Interviewer: An aspartate in a loop stands out at this site, with several charged binder residues around it. The target is an Activator of Hsp90 ATPase homologue 1/2-like C-terminal domain-containing protein from unclassified Thermoplasmatales, and the binder is a nanobody.

The target sequence is MKSTLKKGVTIKKRPEAVWKALTDPAMTKRWIMGLEVSSEWVAGGPITRKGFKDGNEIIHKGTIRSAEVLKTLQFTDFGMELGLYDTPENYTRITYNLSFNGSGTMLSVVEDHFNGNEKRYKDAEAFWEAVLSELKRTVES

The starting nanobody is EVQLVESGGGVVQPGGSLRLSCVASRITSPLVLMAWYRQTPGNQRDWLATIMFSGTTNYADSVKGRFTVSRDNAKNTVYLQMNSLRPEDTALYYCRDDFRDYWGQGTLVTVSS

Predicted complex (target, then binder):
Amino acid sequence: MKSTLKKGVTIKKRPEAVWKALTDPAMTKRWIMGLEVSSEWVAGGPITRKGFKDGNEIIHKGTIRSAEVLKTLQFTDFGMELGLYDTPENYTRITYNLSFNGSGTMLSVVEDHFNGNEKRYKDAEAFWEAVLSELKRTVES
Amino acid sequence: EVQLVESGGGVVQPGGSLRLSCVASRITSPLVLMAWYRQTPGNQRDWLATIMFSGTTNYADSVKGRFTVSRDNAKNTVYLQMNSLRPEDTALYYCRDDFRDYWGQGTLVTVSS
């Protein structure tokens, strides 16, 4: 069973544009299918991603582990809609890494700490595959 | 653009069973979250069941125990198995991609004695 999910996309824009897509609530709403991100982007502080689907609030919450502007963003994540108890073992960790090669930005997404939950891993894999192409399209437009 | 086509509707007696299918085509990424709804004349669409890519399901109380949603990811198809049907289940049944907000055209189920 895989315990670490890794996906990547190369975006033909500078790291500043990619970073904005990851941290600006108006941008995240576009590529994460309606979820607006909110955080002060400091280690130990909260991060939320919130939206509405059919009048129901969708809430993902977590804690910033590290934020290195234009390079790395790592946070924990728990979705209120997942039907899991809000306990530490049900938080995953998401890590974004940016690497500029002179003509484009490689964005790497790593999610881990699935704690043996194969269904959650499978759903996360489908999720990232569905949204990373939208992220590229959104930033490059 | 995702295209969703429901089938399997028809006329059935009370207590009977039907299996609805929803086939997705023109998809460029996984069907992350799929759902079934139904609508009676003059009413809004009622949510019935949701299924995640992994097969994790959730049901409205009105159908829990009688309806089962499932999916075949290799065929991009979602199913609704409806058992112990009642006249109150008569409705137009819709498949929806809840993640992208796409609806099918619906398939009619009539439960009559």

Where does the binder sit?

Designer: Numbering sequentially along each chain, that aspartate is the target's Asp54. The binder's CDR3 and framework meet it, while CDR1 and CDR2 lie against a helical stretch from Lys119 to Ala130. All structures and outcomes here come from computer predictions assessed at the interface, not from measurement.

Interviewer: What does F53Y do in the binder's CDR2?

Designer: It is predicted to stabilize the complex, and this design becomes the running best. Like phenylalanine, Tyr53 rests against the target's Lys122 and Ala126 and makes a backbone hydrogen bond to Asp123. The unchanged contacts don't explain the gain, though a hydroxyl may suit these charged surroundings.

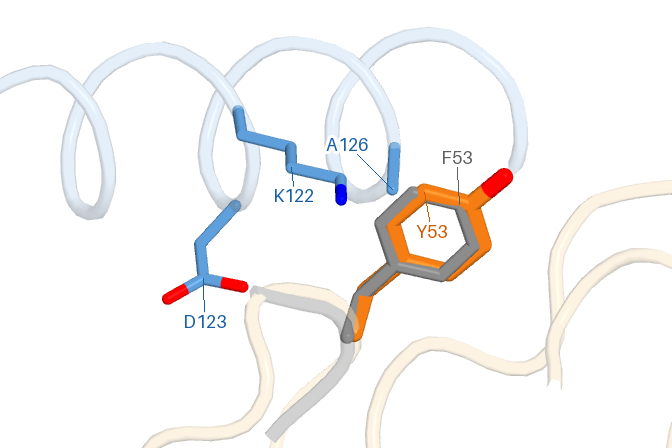
F53Y beside the target's Lys122, Asp123 and Ala126, with the old side chain gray, the new one orange and target residues blue. In every panel, a dashed line is a polar contact in that particular model; a bond that most other predictions lack is treated as absent in the text.

Interviewer: And Y53H at the same position?

Designer: That is expected to give a much weaker binder. No reliable pose emerges, so I can only infer that the smaller, more polar ring covers the target's Lys122 and Ala126 less well.

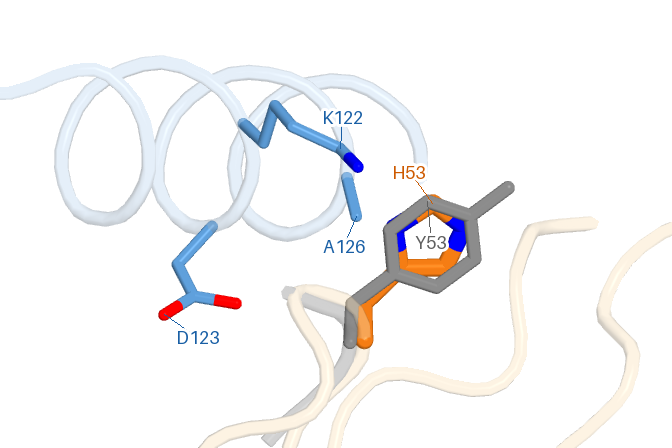
Y53H with the target's Lys122, Asp123 and Ala126.

Interviewer: What about Y53L?

Designer: The replacement is predicted to be strongly deleterious, and the binder's placement is uncertain. Leucine is hydrophobic but branched, so the flat face of tyrosine may matter.

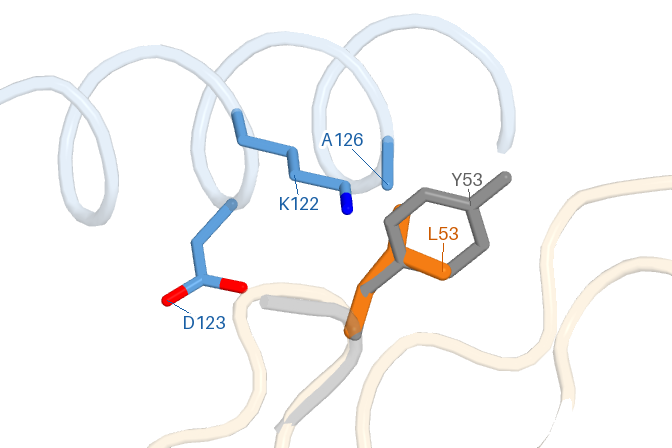
Y53L, laid onto the earlier design's pose, with the target's Lys122, Asp123 and Ala126.

Interviewer: Next door in CDR2, how does S54Q fare?

Designer: It is predicted to destabilize the complex greatly. The binder's Ser54 touches the target's Lys119 and Lys122 and hydrogen bonds to Asp123 through both backbone and side chain. Glutamine yields no dependable pose and may be too long for that arrangement.

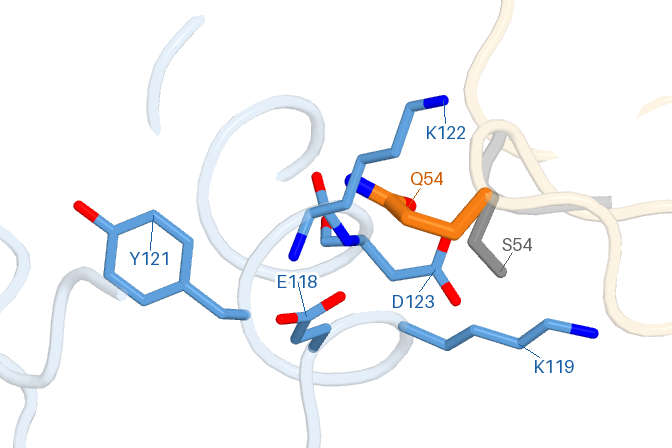
S54Q, laid onto the earlier design's pose, with the target's Glu118, Lys119, Tyr121, Lys122 and Asp123.

Interviewer: What happens with P30R in CDR1?

Designer: A much weaker binder is expected. Pro30 lies against the target's Ala126 and Glu129. Arginine keeps those contacts and adds salt bridges to Glu125 and Glu129 and a backbone hydrogen bond to Glu129, but it also approaches the target's like-charged Lys7. Losing proline's rigidity may cost more than the new bonds return.

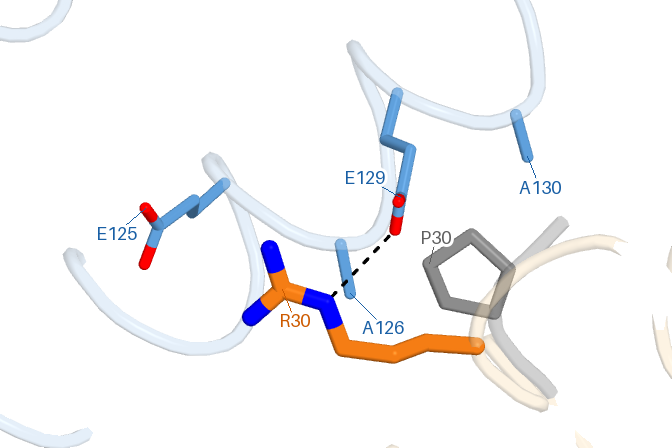
P30R with the target's Glu125, Ala126, Glu129 and Ala130.

Interviewer: Back in CDR2, what does Y53G do?

Designer: It is predicted to be highly deleterious, with no trustworthy pose. Glycine leaves no side chain to cover the target's Lys122 and Ala126, and it may also loosen the loop.

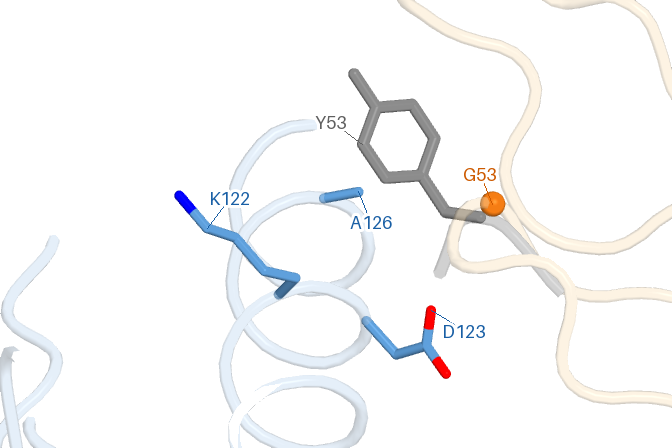
Y53G with the target's Lys122, Asp123 and Ala126.

Interviewer: How about D98S in CDR3?

Designer: This is predicted to stabilize the complex greatly, and the design, which retains Tyr53, becomes the running best. The binder's Asp98 sits close to the target's Asp54, pairing like charges. Serine hydrogen bonds to Asp54 instead and keeps the backbone bond to the target's Lys53, so repulsion apparently gives way to attraction. The binder's Leu33 also gains contact with that lysine, and its Trp47 with Asp54.

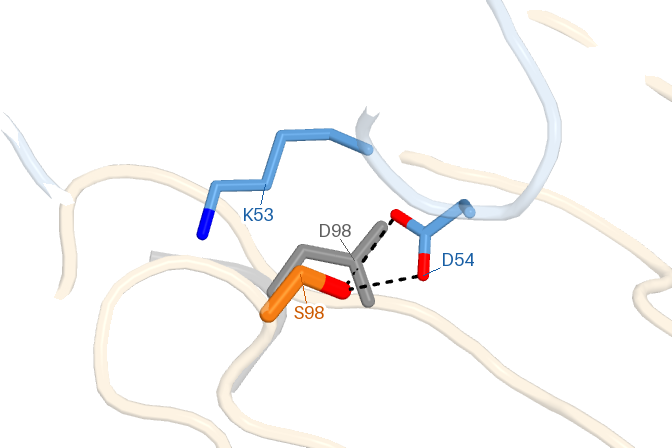
D98S with the target's Lys53 and Asp54.

Interviewer: On that background, what does P30Y do?

Designer: The design is expected to be a weaker binder. Tyrosine adds the target's Glu125 to proline's contacts with Ala126 and Glu129, while the binder's Leu33 loses touch with the target's Lys53. As with arginine, extra reach seems a poor trade for proline's compact shape.

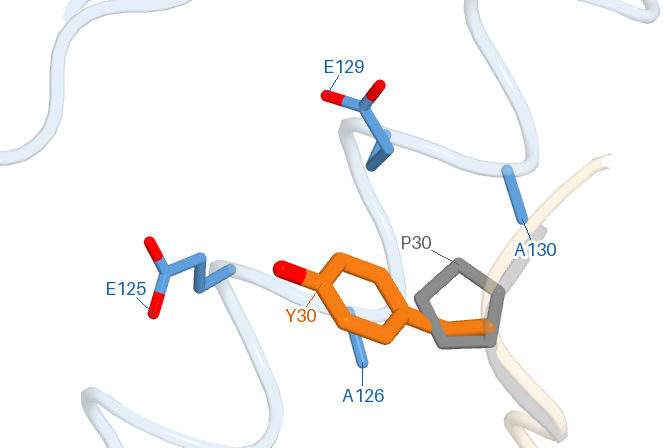
P30Y with the target's Glu125, Ala126, Glu129 and Ala130.

Interviewer: And S29T, just before it in CDR1?

Designer: That is predicted to be neutral, so Ser29 stays. Both residues touch the target's Ala130, and the extra methyl group finds no new partner.

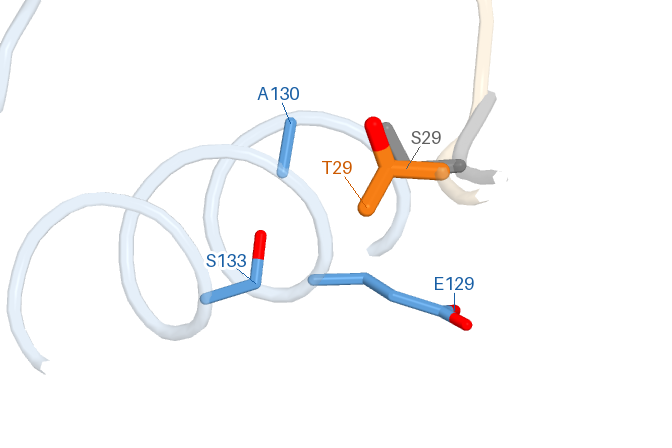
S29T with the target's Glu129, Ala130 and Ser133.

Interviewer: What follows from Y53Q?

Designer: It is predicted to destabilize the complex substantially. Glutamine keeps tyrosine's contacts with the target's Lys122, Asp123 and Ala126, but the binder's Ser54 loses contact with Lys122. Around the target's Lys53, the binder's Leu33 loses contact and its like-charged Arg96 comes close. The ring may help seat the whole binder.

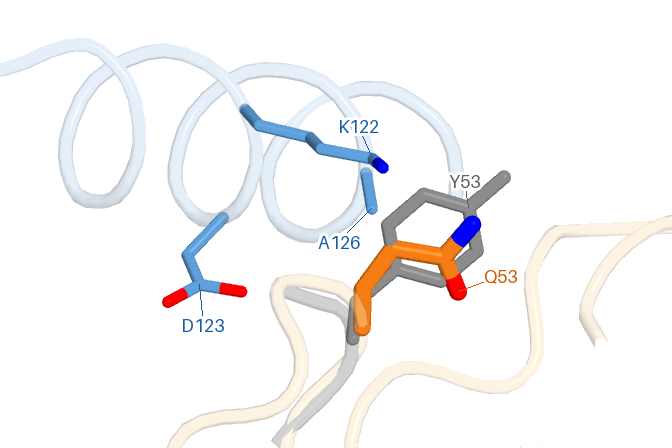
Y53Q with the target's Lys122, Asp123 and Ala126.

Interviewer: What about S54L?

Designer: A far weaker binder is expected, and no convincing pose is found. Leucine cannot supply serine's side-chain hydrogen bond to the target's Asp123 and, like glutamine, may be too bulky.

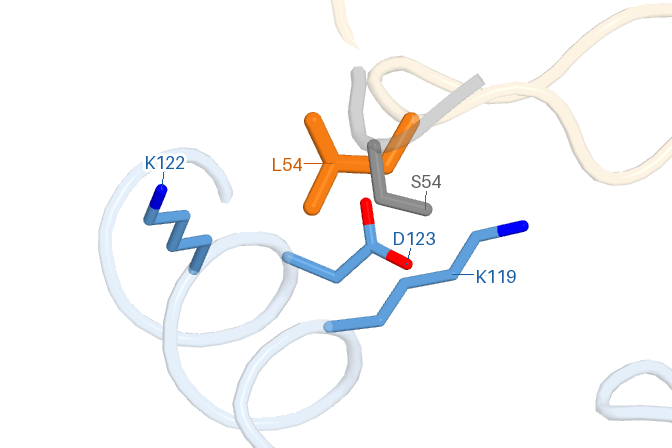
S54L with the target's Lys119, Lys122 and Asp123.

Interviewer: How does S29L compare with the running best?

Designer: It is predicted to be deleterious. Leucine reaches beyond the target's Ala130 to Glu129 and Ser133, and the binder's Ser98 gains contact with the target's Lys53. More contact doesn't explain a loss, but a large hydrophobic group may sit poorly beside those polar helix residues.

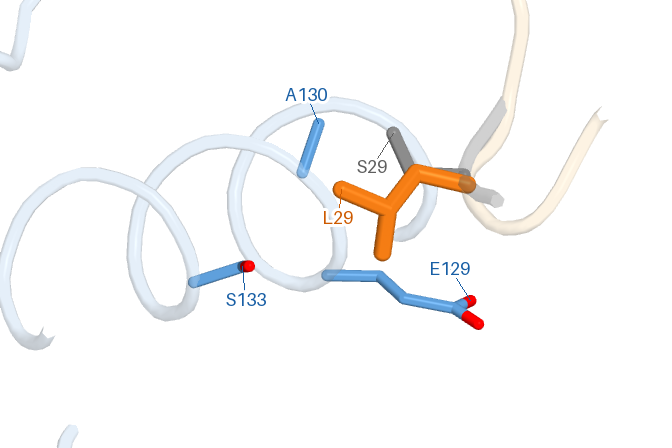
S29L with the target's Glu129, Ala130 and Ser133.

Interviewer: And S98A in CDR3?

Designer: The prediction is that it sharply destabilizes the complex. Alanine keeps the backbone bond to the target's Lys53 but loses the hydrogen bond to Asp54. Since alanine is also uncharged, serine's value appears to include its hydroxyl, beyond simply removing a repulsion.

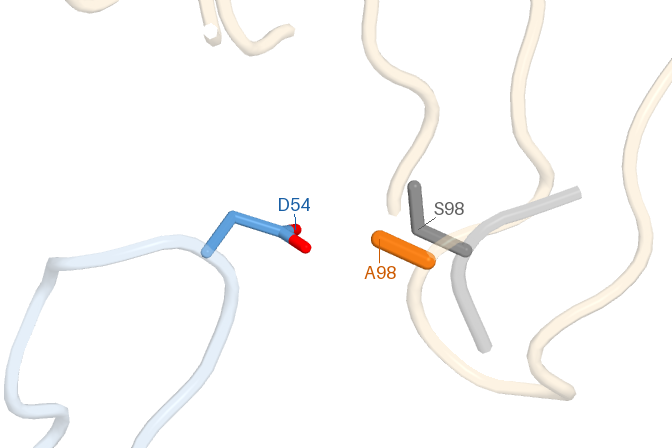
S98A with the target's Asp54.

Interviewer: What does Y53H do now that the binder carries Ser98?

Designer: It is expected to be a weaker binder than the running best. This time there is a pose: histidine keeps the target's Ala126 and the backbone bond to Asp123, but loses Lys122. At the target's Lys53, the binder's Leu33 drops away while Ser98 and the like-charged Arg96 draw near. The smaller ring seems to cover too little of the helix.

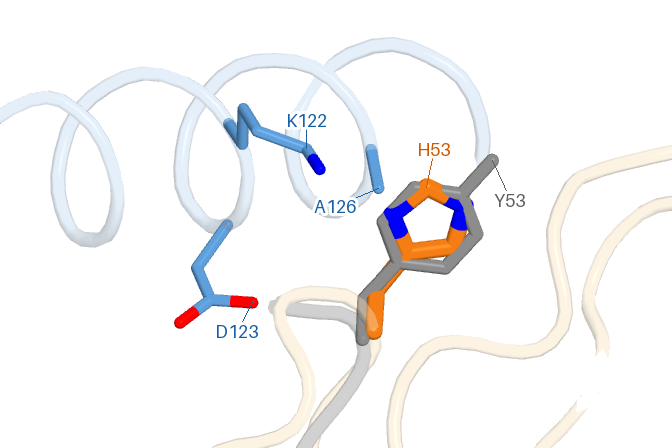
Y53H with the target's Lys122, Asp123 and Ala126.

Interviewer: What about Y53E?

Designer: It is predicted to be severely deleterious. Glutamate keeps tyrosine's contacts but forms no salt bridge with the target's Lys122. The shifts seen with glutamine recur, and new contacts from the binder's Asn58 and Ser98 to the target's Asn56 and Lys53, respectively, evidently don't compensate.

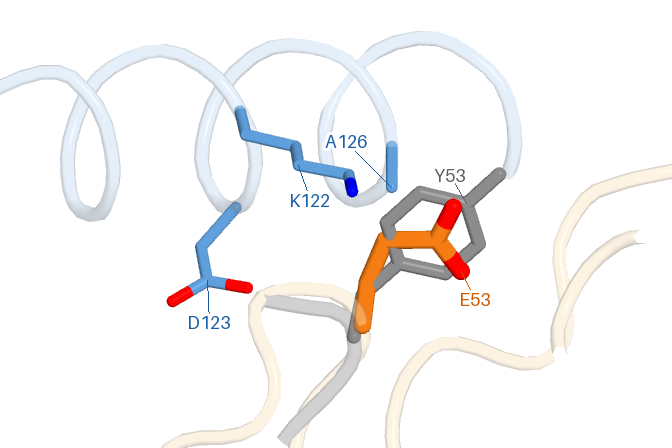
Y53E with the target's Lys122, Asp123 and Ala126.

Interviewer: And Y53K?

Designer: The expectation is a much weaker binder, with no reliable pose. Lysine lacks the ring and could be repelled by the target's Lys122, though the glutamate result suggests that charge alone isn't the problem.

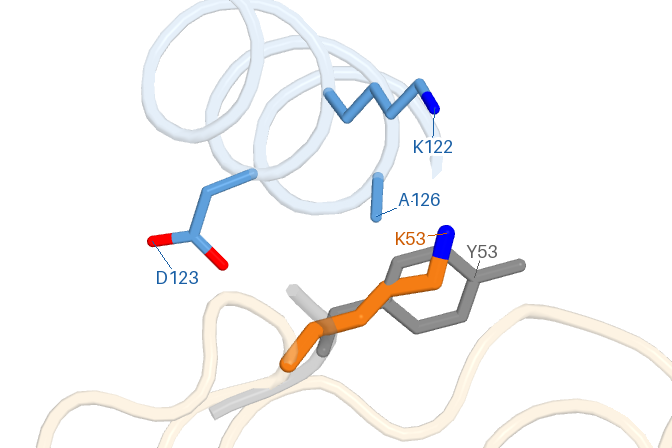
Y53K with the target's Lys122, Asp123 and Ala126.

Interviewer: Which design is best overall?

Designer: The one carrying F53Y and D98S. It has a confidently predicted interface and is expected to be a much stronger binder than the start.

Its sequence is EVQLVESGGGVVQPGGSLRLSCVASRITSPLVLMAWYRQTPGNQRDWLATIMYSGTTNYADSVKGRFTVSRDNAKNTVYLQMNSLRPEDTALYYCRDSFRDYWGQGTLVTVSS

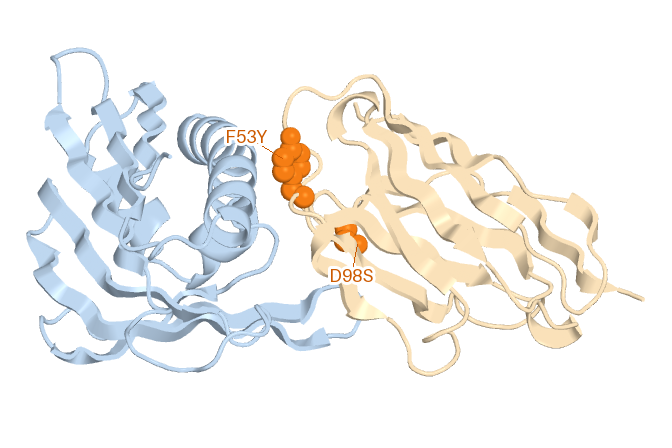
The whole final complex, with the target pale blue, the binder pale orange and side chains that differ from the start as orange spheres.

Interviewer: So what does this target want from a binder?

Designer: The predictions favor hydrogen bond donors around the target's Asp54. Serine at binder position 98 does much better than aspartate or alanine, and it works alongside hydrogen bonds from Tyr37 and Thr50 and a salt bridge from Arg96. The binder's Phe99 covers the target's hydrophobic Met33, Phe127, Ala130 and Val131, though none of these supporting positions is varied here.

Along the helix, they favor a six-membered aromatic ring at binder position 53, preferably tyrosine, over the target's Lys122 and Ala126. Binder position 54 needs the small hydroxyl side chain of serine for Asp123, position 30 does best with proline, and position 29 takes serine or threonine. They disfavor an acid at position 98, non-aromatic residues or histidine at 53, and bulky side chains at 29, 30 and 54, even where those add contacts.